The DUF1876 domain-containing protein from Actinoplanes asks a binder to satisfy two kinds of chemistry at one site. A helical face exposes leucine, alanine and tyrosine side chains, with charged residues among them, while the neighbouring strands and loop carry glutamate and several arginines. A binder has to cover the nonpolar surface without burying those charges unpaired.

The target sequence is: MMHTRTWTVEINLVEDEEQRRTRATAVLHSDARTPVRGEGEARRRPADAEVPEIGDELATARALADLAYKLLDVTAADIEQFTHRPAHLTG

The starting binder, a nanobody of 121 residues, is: EVQLVESGGGLVKPGGSLRLSCAASGFIFSVRDMAWFRQAPGKEREFVSAITLLGATTYVDSVKGRFTISRDNAKNSLYLQMNSLRAEDTAVYYCAAGKNLDYDDGGVEYWGQGTLVTVSS

Predicted complex (target, then binder):
């Protein structure tokens, strides 16, 4: 018998054209737990030939990376509580 | 423990080339921005170059066209290829890891110990 669970990640993007800034928030919604949030930001340089980054994608990538770290921190705390041992996840 | 270990510094004549390396450990390299900074004797540490977690690069104007930053996520390594070196490039070069390093020096989380580059006749 197969068990399935669905978690969702909502990405909210806010673009500030005056400051050429995109901020992203990634929110992980799971069962009854408090949502885990990651934050990311990207800034655009003036439109010259120098490697403009697509701000939405960079901010989103950073938010998702931050979310992943925060989720690992929650997991490490849960493991230590049940095992009474320090957990090593990421540095 | 987090470690950033620079190598590749040395003495070189003007017009020469050097390649700096930074070996990283103790954190997830692929999801960090990486950067090089430098500090000449008697001066403040200054930004040289950054490469974002998505590979976009940024350079201080004085090194554009001469220096190339790169990263190899499989080897947890950051590089700086320095060509057409000048006396004013003489400095201790530091590897840095952090967030938003393409525009915010305050985002540095970890610093290396530095490697000396001397450009002299």
């Amino acid at each position: 018998m197969m068990h399935t669970r669905t978690w969702t990640v909502e990405i909210n993007l806010v673009e500030d054209e005056e400051q050429r800034r995109t901020r992203a928030t990634a929110v992980l919604h799971s069962d009854a737990r408090t949502p885990v949030r990651g934050e990311g930001e990207a800034r655009r340089r003036p439109a010259d030939a120098e490697v403009p980054e697509i701000g939405d994608e960079l901010a989103t990538a950073r938010a998702l990376a931050d979310l992943a770290y925060k989720l690992l921190d929650v997991t490490a705390a849960d493991i230590e509580q049940f095992t009474h041992r320090p957990a090593h996840l990421t540095g | 423990e987090v470690q950033l270990v620079e190598s590749g510094g040395g003495l070189v004549k003007p017009g020469g080339s050097l390649r700096l390396s930074c070996a990283a450990s103790g954190f997830i390299f692929s999801v960090r921005d990486m950067a090089w900074f430098r500090q000449a004797p008697g001066k403040e540490r200054e930004f040289v170059s950054a490469i974002t977690l998505l590979g976009a690069t940024t350079y201080v104007d004085s090194v554009k066209g001469r220096f190339t930053i790169s990263r190899d996520n499989a080897k947890n390594s950051l590089y700086l290829q320095m060509n057409s070196l000048r006396a004013e490039d003489t400095a201790v070069y530091y590897c840095a890891a952090g967030k938003n390093l393409d525009y915010d020096d305050g985002g540095v989380e970890y610093w290396g110990q530095g490697t000396l580059v001397t450009v002299s006749s």

Residues are numbered sequentially along each chain, not by an antibody scheme. All structures and outcomes here are computed, and none has been confirmed by experiment. Each design is made from, and compared with, the best one so far, called the reference.

## Design 1: T52W

Incorporating T52W is predicted to reduce affinity. In the starting binder, Thr52 of CDR2 rests against Leu58 on the target's helix. With tryptophan there, the binder cannot be placed with confidence, so its new contacts are unknown. The indole may simply need more room than this position offers, and the starting binder remains the reference.

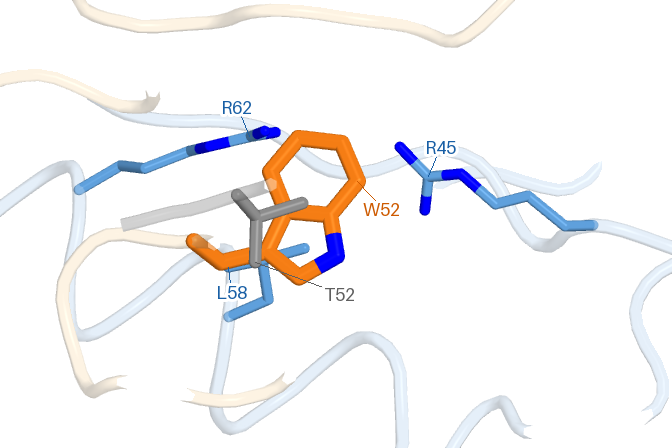
T52W is shown near target Arg45, Leu58 and Arg62, with the old side chain gray, the new one orange and the target's residues blue. Each close-up shows one of several predicted models, with close polar atoms joined by dashes; the discussion ignores those that don't recur across predictions.

## Design 2: G106Y

Predicted binding after G106Y is better than that of the reference. Gly106 in CDR3 has no steady contact with the target, whereas tyrosine hydrogen-bonds to target Glu41 and lies against both Glu41 and Arg43. Tyrosine suits such a surface, since its ring can cover the long side chains while its hydroxyl meets the carboxylate.

The pose also shifts. Binder Tyr103 gives up its hydrogen bond and packing with Glu41, binder Asn100 now touches Glu41 and bonds to its backbone, and the backbone of binder Leu101 bonds to target Arg62. The gain may therefore come from the rearranged loop as well as the new ring. G106Y is carried forward.

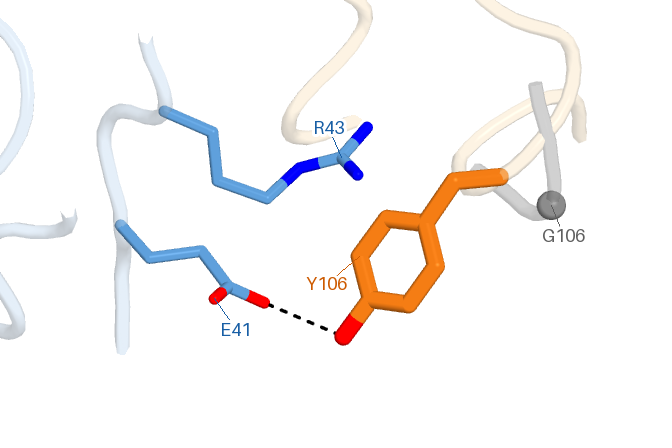
G106Y is shown with target Glu41 and Arg43, the old binder laid onto the new pose.

## Design 3: F27L

Introducing F27L greatly decreases the computed affinity. Phe27 in CDR1 only grazes target Tyr69, yet the leucine variant has no reliable placement. So slight a contact does not explain so large a loss. One possibility is that the ring supports the shape of CDR1, and Phe27 is kept.

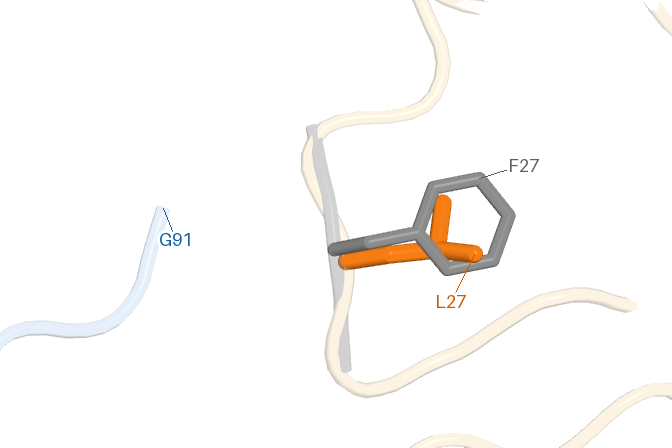
F27L is shown near target Gly91, the variant laid onto the earlier design's pose.

## Design 4: L53M/L101G

In the prediction, L53M/L101G appears to impair binding severely. Leu53 in CDR2 packs against target Ala61 and Arg62, and Leu101 in CDR3 bonds to the same arginine through its backbone. The variant yields no trustworthy complex. Methionine has a more flexible side chain and glycine a more flexible backbone, so either could loosen the arrangement around Arg62, but their effects cannot be separated. Neither is retained.

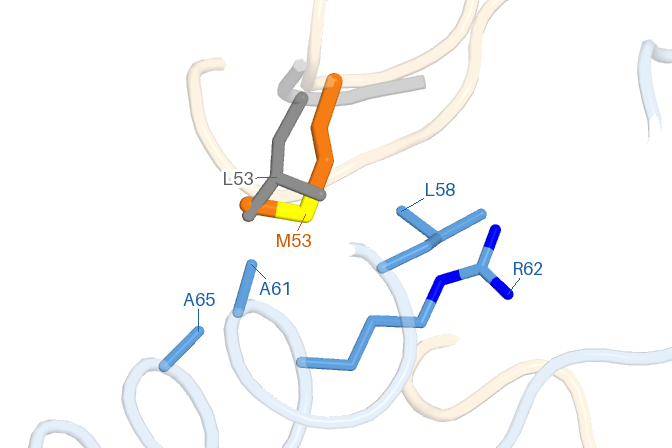
L53M is shown with target Leu58, Ala61, Arg62 and Ala65.

## Design 5: D33A/L53W

The D33A/L53W variant shows much poorer predicted binding. In the reference, Asp33 of CDR1 forms a salt bridge with target Arg62, while binder Leu53 covers that arginine and Ala61. Alanine removes the charge, tryptophan adds considerable bulk, and the binder's position becomes uncertain. Either change could be responsible, and the reference stands.

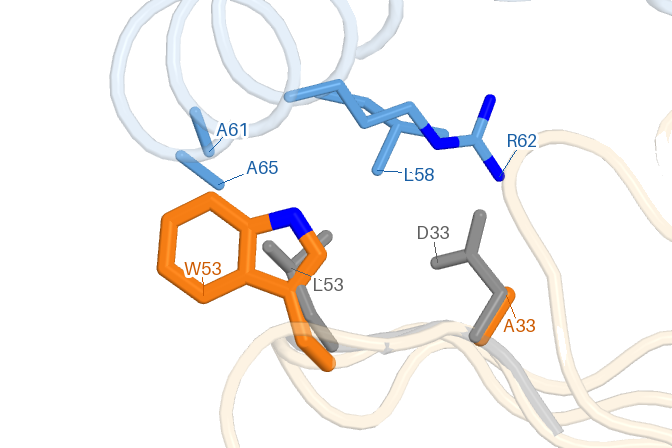
D33A/L53W is shown with target Leu58, Ala61, Arg62 and Ala65, the variant laid onto the earlier design's pose.

## Design 6: Y106T

If Y106T is made, modelled binding goes down sharply. Binder Tyr106 lies across target Glu41 and Arg43 and hydrogen-bonds to the glutamate, but with threonine no dependable pose emerges. Threonine also has a hydroxyl, which suggests that the reach and flat surface of tyrosine matter too. Tyr106 stays.

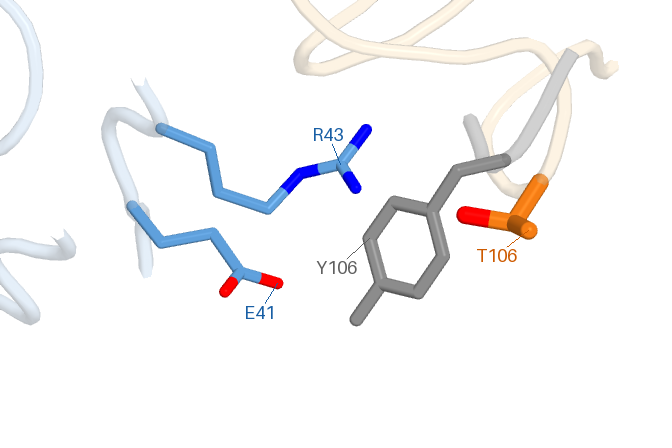
Y106T is shown with target Glu41 and Arg43, the variant laid onto the earlier design's pose.

## Design 7: I28V/L53F

Incorporating I28V/L53F is expected to reduce affinity greatly. Ile28 in CDR1 touches target Tyr69 and Gly91, and its backbone hydrogen-bonds to Tyr69. Valine shortens that side chain by one carbon, while phenylalanine enlarges the binder residue facing target Ala61 and Arg62. The complex cannot be modelled confidently, and this pair alone does not show which change is at fault. Both are set aside.

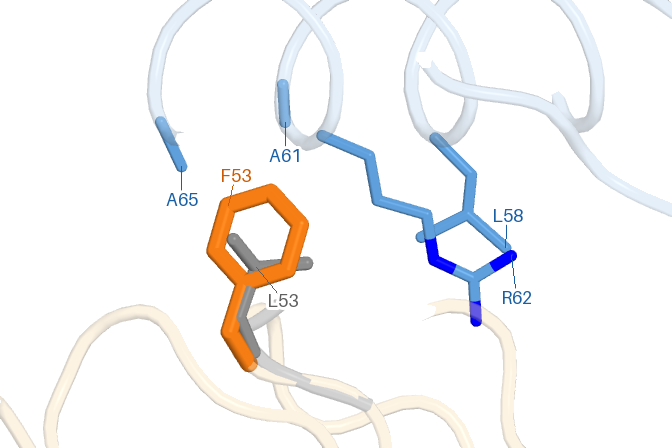
L53F is shown with target Leu58, Ala61, Arg62 and Ala65, the variant laid onto the earlier design's pose.

## Design 8: L53F

Computed binding after L53F alone is far worse than that of the reference. The packing of binder Leu53 against target Ala61 and Arg62 again gives way to an uncertain placement. Phenylalanine is also hydrophobic, so shape is the likelier problem: a rigid ring may not fit where leucine meets the helix. This change is enough to account for the previous loss, leaving the effect of I28V unknown. Leu53 is kept.

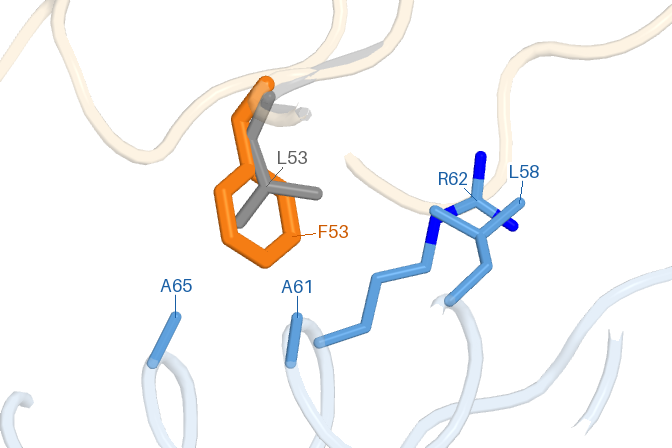
L53F is laid onto the earlier design's pose beside target Leu58, Ala61, Arg62 and Ala65.

## Design 9: L54Y

Introducing L54Y sharply decreases the predicted affinity. Leu54 in CDR2 sits on target Leu58 and Ala61, a nonpolar patch spanning about one helical turn. Tyrosine would bring a larger ring and a polar hydroxyl to that patch, which may be why no convincing complex is obtained. The reference is unchanged.

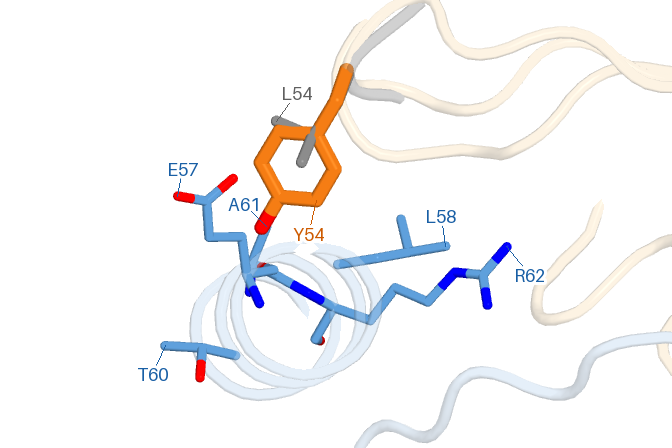
L54Y is shown with target Glu57, Leu58, Thr60, Ala61 and Arg62, the variant laid onto the earlier design's pose.

## Design 10: D104K

D104K appears to impair modelled binding severely. Asp104 in CDR3 forms a salt bridge with target Arg43, whereas the lysine variant has no well-defined position on the target. Reversing the charge would both remove that pairing and put a cation beside an arginine-rich stretch, a plausible reason for the loss. Asp104 is retained.

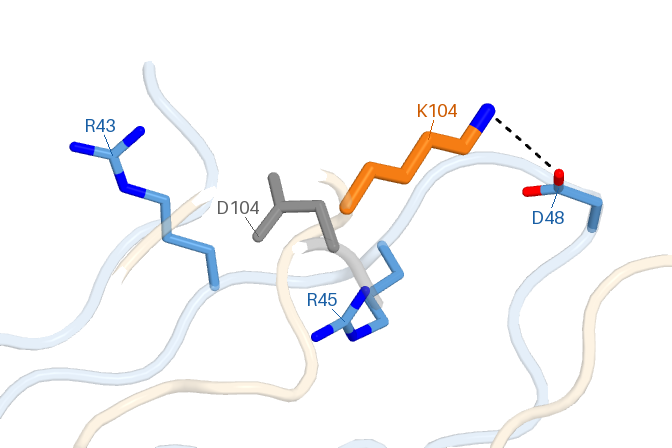
D104K is shown with target Arg43, Arg45 and Asp48.

## Design 11: V31L/A56I

The V31L/A56I variant shows better predicted binding. In the reference, Val31 of CDR1 contacts only target Tyr69, while the longer leucine reaches Ala65 as well. Ala56 in CDR2 has no steady partner, and isoleucine there just brushes target Ile54 and Leu58. Elsewhere, binder Asn100 gains packing against target Arg62, and binder Arg32 loses its hydrogen bond to Tyr69.

Fuller nonpolar coverage of the helix may outweigh the lost bond, although neither change can be credited alone. Both join G106Y in the new reference.

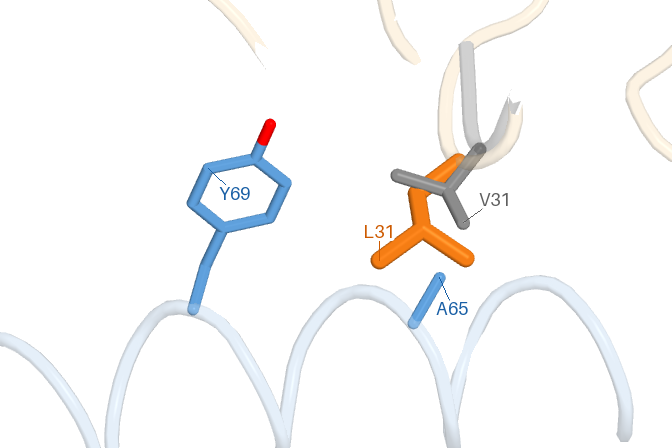
V31L is shown with target Ala65 and Tyr69.

## Design 12: R32Y

If R32Y is made, predicted binding goes down. Arg32 in CDR1 lies against target Tyr69, which the replacement tyrosine hardly reaches. Binder Tyr103 gains a contact with target Pro46, but binder Asn100 loses its packing against Arg62. The flexible arginine may follow the target's ring more closely than a second ring can, and it is kept.

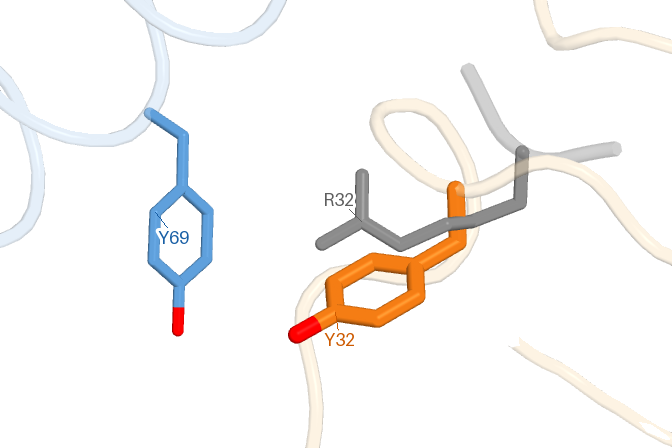
R32Y is shown with target Tyr69.

## Design 13: D102S/Y103L

Incorporating D102S/Y103L is predicted to reduce affinity. Asp102 in CDR3 forms salt bridges with target Arg43 and Arg62, and also packs against Arg43 and hydrogen-bonds to its backbone. Serine keeps only a glancing contact with Arg43. Binder Tyr103 rests on target Arg43 and Arg45, whereas leucine retains only Arg45. Losing a carboxylate that links strand and helix seems costly, but the ring is lost at the same time and may contribute. Neither change is carried forward.

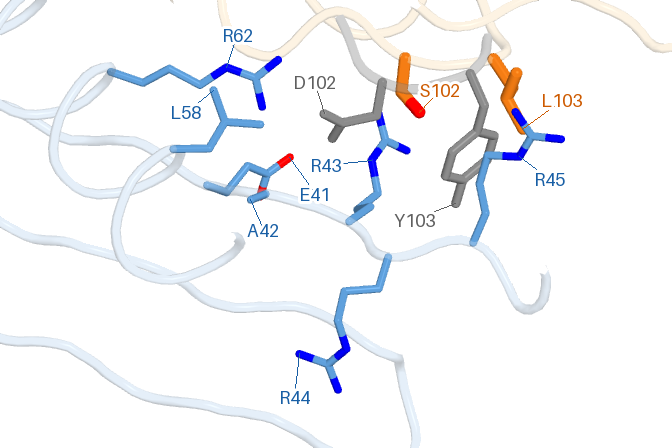
D102S/Y103L is shown with target Glu41 through Arg45, Leu58 and Arg62.

## Design 14: L54M/D104W

Expected binding after L54M/D104W is far worse than that of the reference. These changes replace binder Leu54, which covers target Leu58 and Ala61, and binder Asp104, which pairs with target Arg43. No reliable pose results. The outcome agrees with D104K in suggesting that the acid matters, though methionine may share the blame. The reference stands.

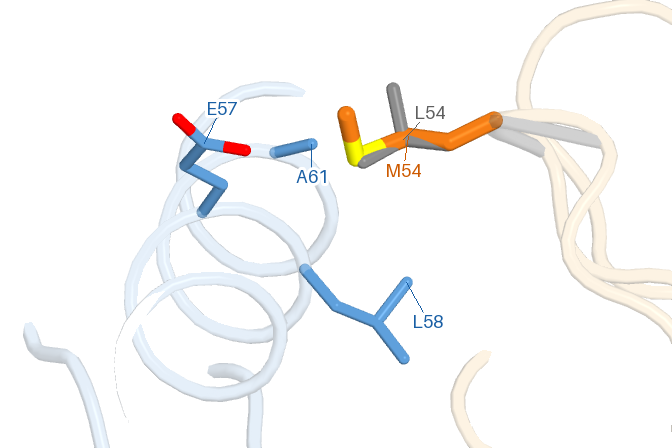
L54M is shown with target Glu57, Leu58 and Ala61, the variant laid onto the earlier design's pose.

## Design 15: L53Y/L54I

Introducing L53Y/L54I greatly decreases the modelled affinity. The two CDR2 leucines together cover target Leu58, Ala61 and Arg62, and their replacements leave the binder's placement unresolved. Tyrosine at binder position 53 may crowd the helix, as inferred for phenylalanine, while the effect of the neighbouring isoleucine is not isolated. Both leucines stay.

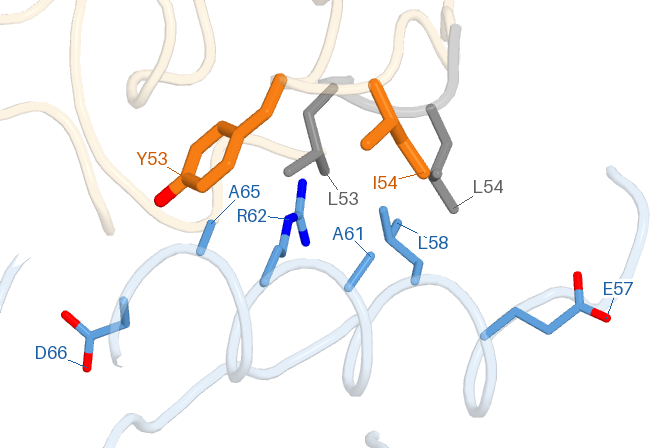
L53Y/L54I is shown with target Glu57, Leu58, Ala61, Arg62, Ala65 and Asp66.

## Design 16: L101I

L101I appears to improve predicted binding. Leucine and isoleucine at this CDR3 position make the same backbone hydrogen bond to target Arg62. Elsewhere, binder Asp61 loses a salt bridge with target Arg45, and binder Asn100 no longer packs against Arg62, so the contacts do not explain the gain. Branching close to the backbone might steady the loop, but that is conjecture. L101I is carried forward.

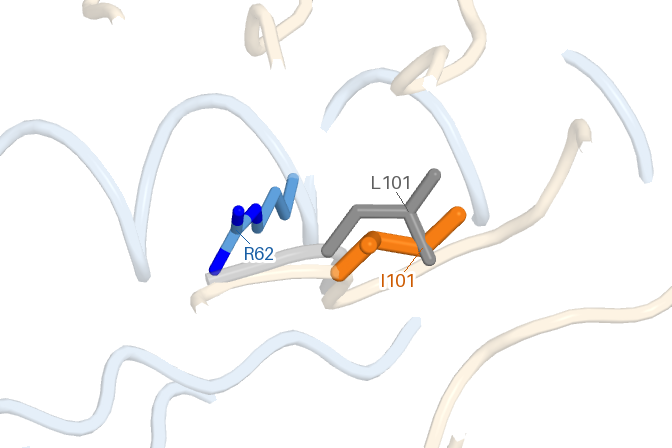
L101I is shown with target Arg62.

## What the site asks of a binder

The best design overall carries V31L/A56I/L101I/G106Y. It ranks far above the starting binder in predicted binding, and its interface is modelled with moderate confidence.

Its sequence is: EVQLVESGGGLVKPGGSLRLSCAASGFIFSLRDMAWFRQAPGKEREFVSAITLLGITTYVDSVKGRFTISRDNAKNSLYLQMNSLRAEDTAVYYCAAGKNIDYDDYGVEYWGQGTLVTVSS

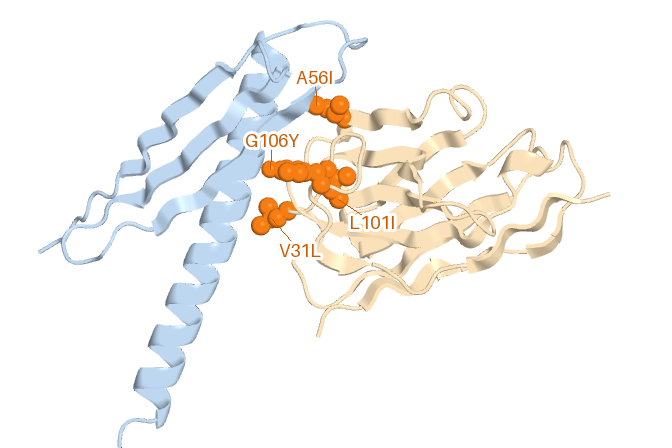
The whole final complex is shown with the target pale blue, the binder pale orange and the side chains that differ from the start as orange spheres.

Against the target's helix, the predictions favor aliphatic side chains of moderate size. Binder Leu53 and Leu54, with the small Thr52, cover target Leu58, Ala61 and Arg62. Further along, binder Ile28, Leu31 and Arg32 gather around target Tyr69, with Leu31 also reaching Ala65. Binder Leu31 and Ile56 are supported only as a pair.

Against the target's charged residues, the predictions favor complementary charges and tyrosine rings. Binder Asp33, Asp102 and Asp104 between them pair with target Arg62 and Arg43, and binder Lys99 pairs with target Asp66. Binder Tyr103 lies along target Arg43 to Arg45, while binder Tyr106 and Asn100 hydrogen-bond to target Glu41. At binder position 101, whose backbone meets Arg62, isoleucine is preferred to leucine.

The single changes give the clearest guide to what the predictions disfavor in the binder: bulky aromatic residues at positions 52 to 54, tyrosine at 32, a positive charge at 104, and smaller replacements for the rings of Phe27 and Tyr106.